# Editing a minibinder against a Kwoniella tautomerase-like protein

The target is a tautomerase cis-CaaD-like domain-containing protein from Kwoniella.

Target sequence: MPNSTTVYEYEPEGGRPSDTETPPYSLIRDLAKAVHDVLYCDVAVQYYTRGEGSDLSFYLMFIKNGSDDEWSTHDRRELEKVLGKKLASYEHANTY

Starting minibinder: SSWLKELFKKNKPLIQKILELRQEIFEGVPKKPEDLTDEEQAKIDKELNKETEKLIEKYADEKDIKELKELFSGSFMGWRKQ

Backbone model:
């Protein structure tokens, strides 16, 4: 199975949000569209959180949906250009 | 991140089923993703997460159920080539 999933941890812009239960839908939608427009492939974005209180961490998982698709070095570079435009900070966690 | 690597390695066929299910449900939505309201997206996520939990409960090792549910508990937005 190809490595079709790559995961980033990020810090919300403007500090910790007061509402941590509602997904940041506009951010997720903007990211999904921007990544799709740059890579010209079927992409899904999965948002999730882990932990509680001051240890709450925010994650974005980017999933390629095509057969034999994988996150190449080139495609990750293009993805990270998009992330740099839309996120104040991020860190690559893993590719699967 | 080692816990996430092990979770994916152990559960690859199930995670693939989950992602296929999520894409199928999302493709059945008659609106383009950019036209969905947050409320409509929340309804889609609720259905996606409910169906995902059924697959996890049916196929996953009991030790992994909580972590898999957490991984797929948020929001999912697919974007297809136009």
């Amino acid at each position: 199975m190809p490595n079709s999933t790559t995961v980033y941890e990020y810090e919300p812009e403007g500090g910790r949000p007061s509402d941590t239960e509602t997904p940041p839908y506009s951010l997720i939608r903007d990211l999904a569209k921007a990544v799709h427009d740059v890579l010209y492939c079927d992409v899904a974005v999965q948002y999730y959180t882990r932990g509680e209180g001051s240890d709450l961490s925010f994650y974005l998982m980017f999933i390629k949906n095509g057969s034999d698709d994988e996150w190449s070095t080139h495609d990750r570079r293009e993805l990270e250009k998009v992330l740099g435009k839309k996120l104040a900070s991020y860190e690559h966690a893993n590719t699967y | 991140s080692s816990w996430l690597k092990e979770l994916f390695k152990k559960n690859k066929p199930l995670i693939q089923k989950i992602l296929e299910l999520r894409q199928e449900i999302f493709e059945g939505v008659p609106k383009k993703p950019e036209d969905l309201t947050d409320e409509e997206q929340a309804k889609i996520d609720k259905e996606l997460n409910k169906e995902t939990e059924k697959l996890i409960e049916k196929y996953a090792d009991e030790k992994d159920i909580k972590e898999l549910k957490e991984l797929f508990s948020g929001s999912f937005m697919g974007w297809r080539k136009q």

All structures and outcomes here are computed, so every change in binding is a prediction rather than a measurement.

## E70D

Shortening Glu70, in the binder's third helix, to aspartate leaves predicted binding about the same. Glutamate lies against the target's Arg50, while aspartate keeps the charge but only grazes the target's Tyr48. That contact with Arg50 seems dispensable, and the starting design remains the current lead.

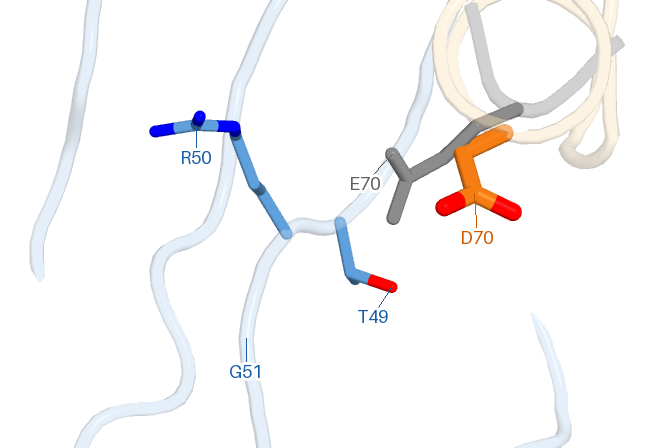
E70D near the target's Thr49, Arg50 and Gly51, with the old side chain in gray, the new one in orange and target residues in blue. Only one of the repeated predictions is pictured each time, with dashes for its possible hydrogen bonds; the text counts only contacts that most of the models share.

## Q41L

This edit in the second helix makes no real difference to the ranking. Leucine rests against the target's Tyr25 just as glutamine does, so a greasier partner for that ring brings no evident benefit. Gln41 stays.

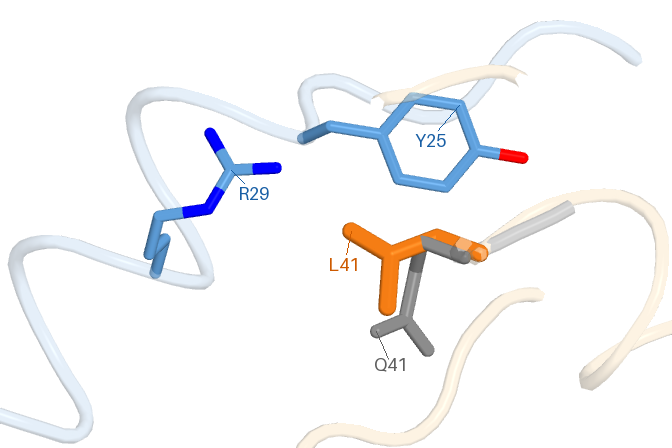
Q41L beside the target's Tyr25 and Arg29.

## M77Q

With glutamine at position 77 of the binder's strand, the modelled interface deteriorates. Both residues touch the target's Ile28 and Arg29 and make a backbone hydrogen bond with its Val45. The likely difference is chemistry: a polar amide is a poorer neighbour than methionine for isoleucine and the hydrocarbon stem of arginine. Met77 is kept.

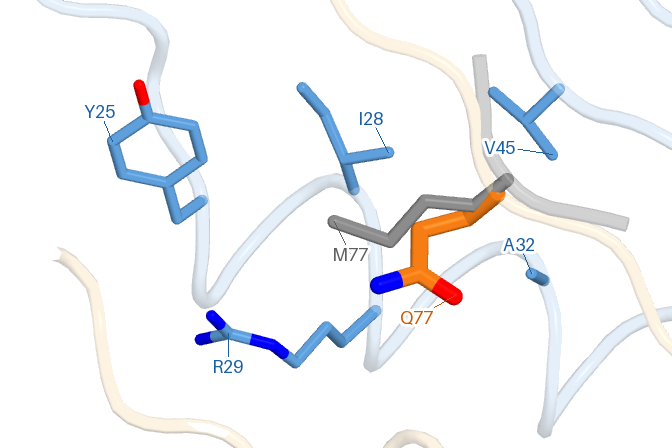
M77Q among the target's Tyr25, Ile28, Arg29, Ala32 and Val45.

## G78L

Replacing the strand's Gly78 with leucine makes predicted binding stronger. Glycine only skims the target's Val43 and Ala44, whereas leucine settles against Ala44. Farther away, the binder's Ser1 gains a backbone hydrogen bond with the target's Ala93.

The new side chain probably covers an underused nonpolar spot. It may also steady the strand, since glycine is very flexible and generally a poor sheet former. This mutant becomes the current lead.

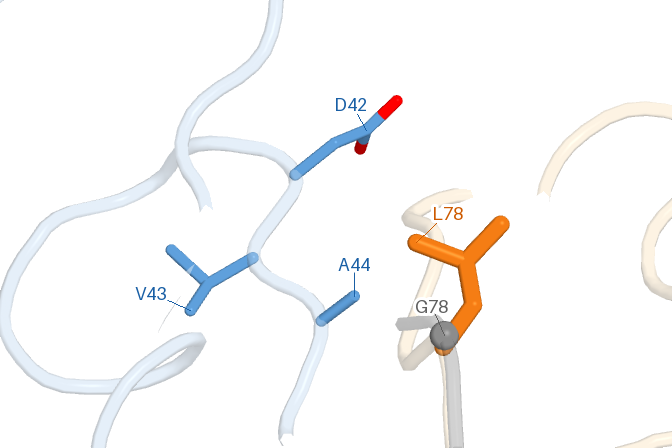
G78L alongside the target's Asp42, Val43 and Ala44.

## Q41Y

A tyrosine at position 41 ranks lower than the current lead. It meets the target's Tyr25, as glutamine does, and the binder's Pro33 even gains a backbone hydrogen bond to the target's Arg29. These contacts do not explain the decline. Since leucine is tolerated here, the ring may simply be too bulky, and the edit is dropped.

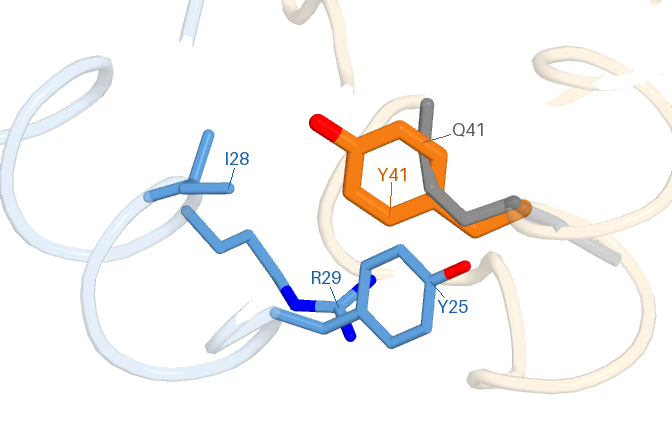
Q41Y next to the target's Tyr25, Ile28 and Arg29.

## Q16K

Predicted binding holds steady when Gln16, in the first helix, becomes lysine. In the current lead, glutamine touches the target's Pro2 and hydrogen-bonds to the backbone of Asn3. Lysine leans on the target's Met1 instead, and the binder's Ser1 loses its bond to Ala93. Neither way of meeting the start of the target chain has a clear advantage, so Gln16 remains.

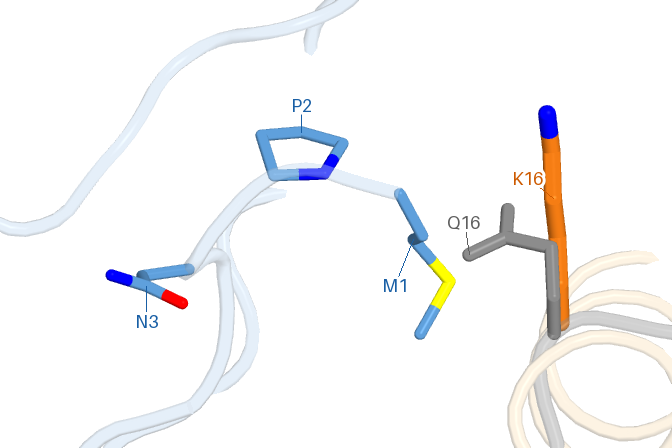
Q16K near the target's Met1, Pro2 and Asn3.

## K81I

Isoleucine in place of Lys81, in the binder's tail, neither raises nor lowers the ranking appreciably. Lysine makes only glancing contact with the target's His36, Tyr40 and Asp42. Isoleucine sits against Tyr40 and Cys41, and its backbone hydrogen-bonds to Asp42. The closer fit may count for little at a mobile chain end, and the edit is not carried forward.

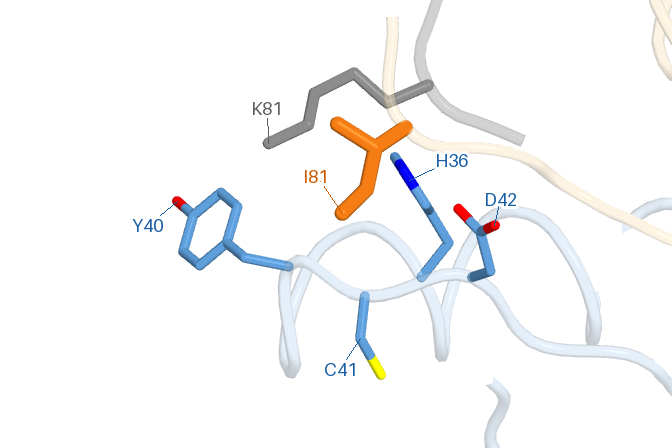
K81I with the target's His36, Tyr40, Cys41 and Asp42.

## L71M

The modelled interface improves when Leu71, in the third helix, becomes methionine. Like leucine, it lies against the target's Tyr48 and Met61, and now the backbone at this position also hydrogen-bonds to the target's Gln46. The binder's Glu70 gives up a salt bridge with the target's Arg50.

Unbranched and flexible, methionine may fit this hydrophobic patch in a way that lets the backbone approach Gln46. The current lead now carries both G78L and L71M.

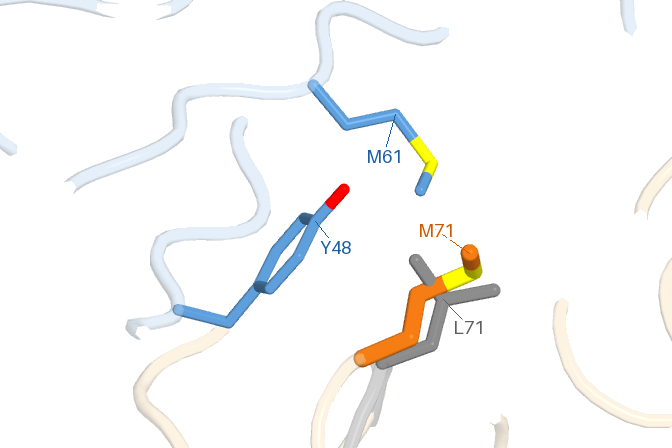
L71M against the target's Tyr48 and Met61.

## S75D

An aspartate at position 75, early in the binder's strand, makes predicted binding much weaker. Serine nestles against the target's Pro23 and shares a backbone hydrogen bond with Tyr47. Aspartate loses that bond and hardly reaches either residue. The binder's Glu70, Phe76 and Trp79 also lose contact with the target's Arg50, Ala44 and Arg29, respectively.

A larger, charged group seems hard to accommodate where the binder's strand meets the target's. The current lead keeps Ser75.

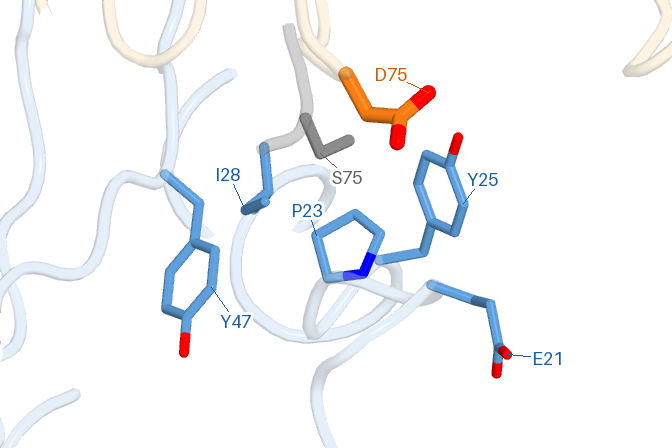
S75D among the target's Glu21, Pro23, Tyr25, Ile28 and Tyr47.

## R22L

Swapping Arg22 in the first helix for leucine is expected to hurt badly. In the current lead, arginine hydrogen-bonds to the target's Gln46. Leucine is shorter, has no side-chain donor and finds no lasting partner on the target.

The binder's Phe8 also leaves the target's Met61 and Tyr96, and Phe76 leaves Ala44. Although the binder's Trp3 and Leu4 pick up the target's Glu91, the pattern suggests that the helix shifts without its polar anchor. Arg22 stays.

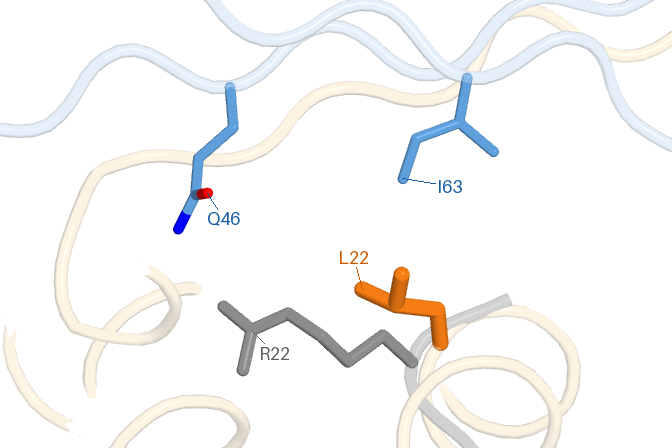
R22L near the target's Gln46 and Ile63.

## F8Y

Turning the first helix's Phe8 into tyrosine gives a mutant that ranks level with the current lead. Phenylalanine contacts the target's Met61 and Tyr96. Tyrosine keeps Tyr96 but exchanges Met61 for Thr5, with which it forms a hydrogen bond. The polar gain and nonpolar loss plausibly cancel, and Phe8 is retained.

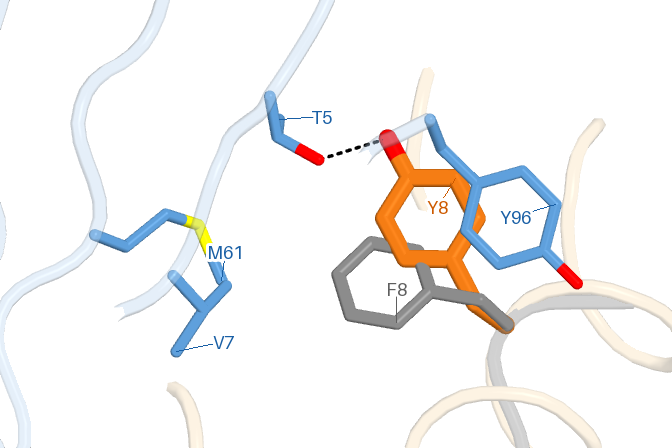
F8Y with the target's Thr5, Val7, Met61 and Tyr96.

## Q16S

With serine at position 16, the modelled interface is about as good as before. The short side chain gives up glutamine's contact with the target's Pro2 and its hydrogen bond to Asn3, which it now just brushes. The binder's Leu19 gains a contact with Asn3, perhaps compensating. The current lead is unchanged.

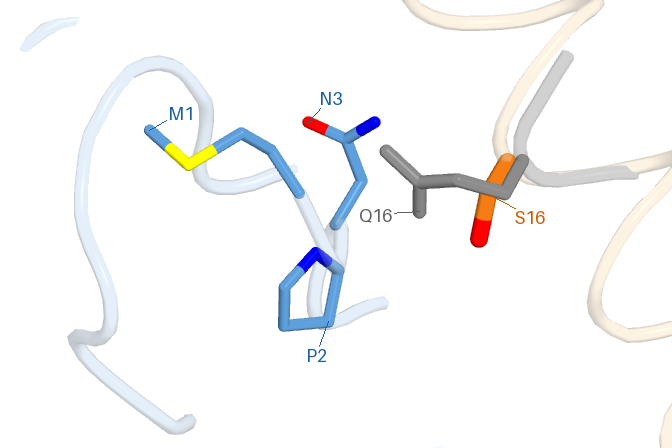
Q16S beside the target's Met1, Pro2 and Asn3.

## Q16I

Isoleucine at the same position also has little effect on predicted binding. It cannot reproduce glutamine's side-chain hydrogen bond and only skims the target's Met1, Pro2 and Asn3. With charged, small polar and hydrophobic replacements all tolerated, this position appears to contribute little, possibly because the target's terminus is flexible. Gln16 stays.

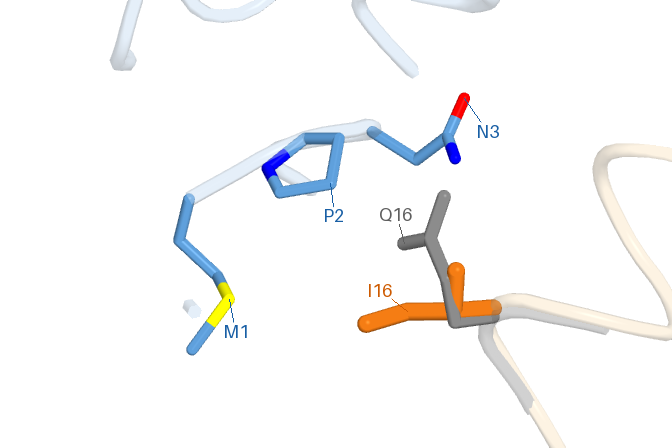
Q16I facing the target's Met1, Pro2 and Asn3.

## W3D

The mutant with aspartate for Trp3, near the start of the first helix, ranks lower. Tryptophan lies against the target's Arg50, while aspartate scarcely reaches it and forms no salt bridge despite its opposite charge. The binder's Leu4 also loses the target's Val7.

A broad aromatic ring can cover an arginine side chain and interact favorably with its positive charge, which probably suits this spot better than a short acid. Trp3 is kept.

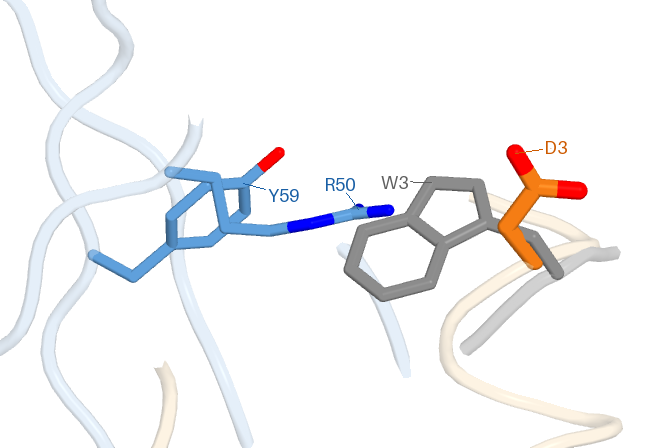
W3D near the target's Arg50 and Tyr59.

## S75E

Glutamate in place of Ser75 makes the modelled interface deteriorate sharply. It preserves serine's contact with the target's Pro23 and the backbone bond to Tyr47, and it reaches Tyr25 too. As with aspartate, the binder's Trp79 loses the target's Arg29.

Both acids fare poorly although only aspartate breaks the backbone bond, so that break cannot be the whole explanation. Added bulk, negative charge or both are the likelier shared problem. The edit is discarded.

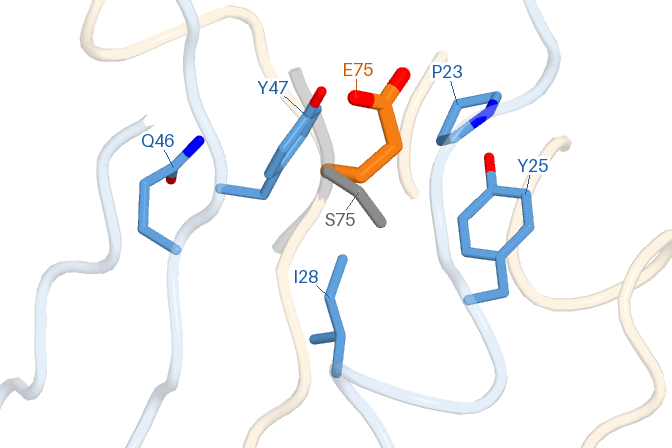
S75E among the target's Pro23, Tyr25, Ile28, Gln46 and Tyr47.

## F76W

Enlarging the strand's Phe76 to tryptophan is expected to hurt. Tryptophan keeps phenylalanine's contacts with the target's Ala44 and Gln46 and extends to Ile63, while the binder's Glu70 regains its salt bridge with Arg50. The contacts alone do not account for the result, though the bigger ring may fit with some strain. The current lead keeps Phe76.

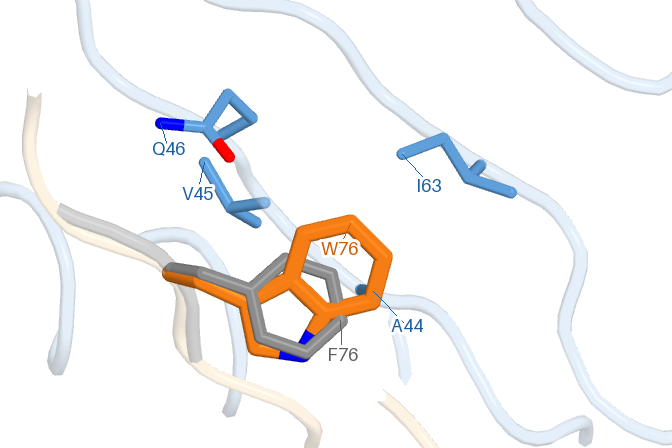
F76W against the target's Ala44, Val45, Gln46 and Ile63.

## P33D

Predicted binding is weaker with aspartate at position 33, in the loop before the second helix. Proline only grazes the target's Arg29, and aspartate has no consistent target contact, so little is lost directly. Proline's rigid ring may instead help shape the loop and position the helix that follows. Pro33 remains.

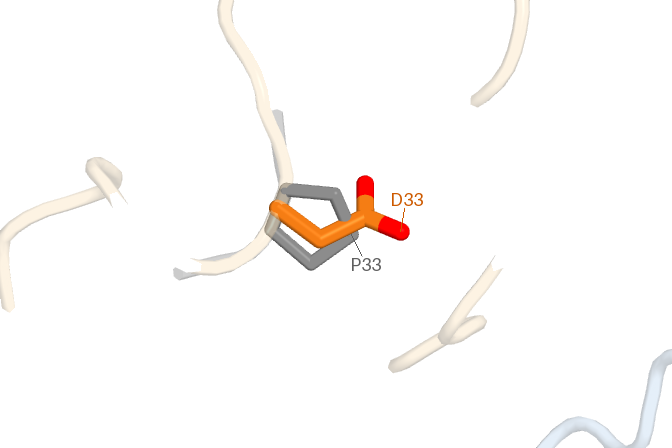
P33D, with no target residue close enough to be drawn.

## M77W

Tryptophan at position 77 ranks far below the current lead. Methionine here touches the target's Arg29 and Ala32 and makes the backbone bond to Val45. Tryptophan keeps all of this and adds Ile28, but the binder's Trp79 loses Arg29, and Lys81 loses a backbone hydrogen bond to the target's His36.

The rigid ring probably crowds the space beside the target's helix and disturbs the residues that follow it. Together with M77Q, this suggests a site suited to a slender, nonpolar side chain, and Met77 stays.

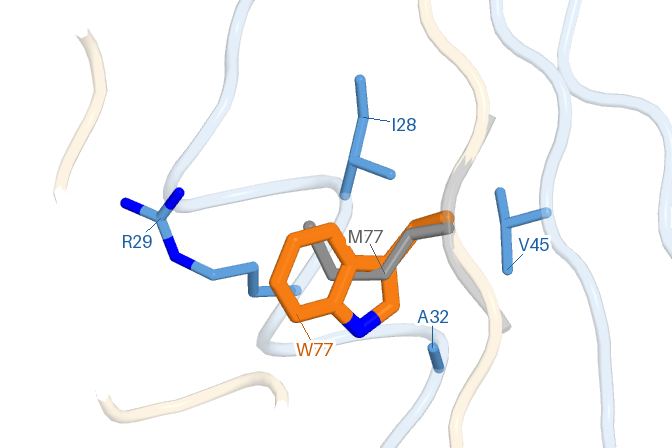
M77W among the target's Ile28, Arg29, Ala32 and Val45.

## The final design

The best design carries G78L and L71M. It ranks far higher than the starting minibinder, and its interface is predicted with confidence.

Final sequence: SSWLKELFKKNKPLIQKILELRQEIFEGVPKKPEDLTDEEQAKIDKELNKETEKLIEKYADEKDIKELKEMFSGSFMLWRKQ

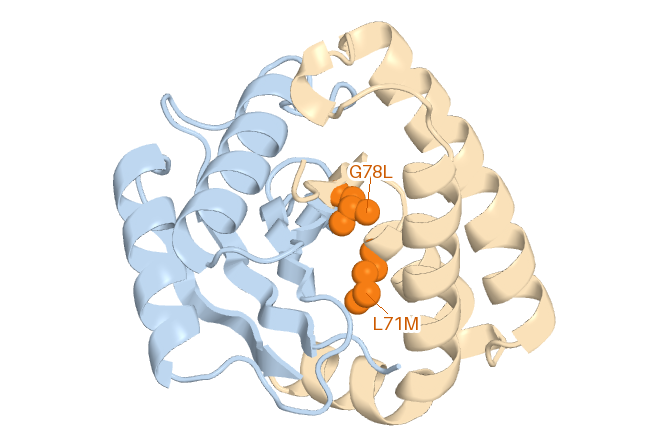
The whole final complex, with the target in pale blue, the binder in pale orange and the side chains that differ from the start as orange spheres.

## What this target wants from a binder

The predictions favor a binder strand that pairs with the target's own, with backbone hydrogen bonds from binder positions 75, 77 and 79 to the target's Tyr47, Val45 and Val43. Along it, they favor a small, uncharged serine at 75, phenylalanine at 76, a flexible nonpolar methionine at 77 and leucine at 78 to cover the target's Ala44. The binder's Trp79 lies along the target's helix from Arg29 to His36, though no edit tests it.

From the binder's helices, the models favor methionine at 71 against the target's Tyr48 and Met61, arginine at 22 to hydrogen-bond with Gln46, and tryptophan at 3 against Arg50. Proline is preferred at loop position 33, perhaps for its shape. There is more freedom at binder positions 16 and 81, and tyrosine at 8, leucine at 41 and aspartate at 70 are all tolerated.

The edits predicted to hurt most are acids at 75, tryptophan at 77 and leucine in place of Arg22. The predictions also argue against glutamine at 77, aspartate at 3 or 33, and larger rings at 41 or 76. Touching more of this target is not enough, and the models seem to reward side chains that fit the available space without disturbing their neighbours.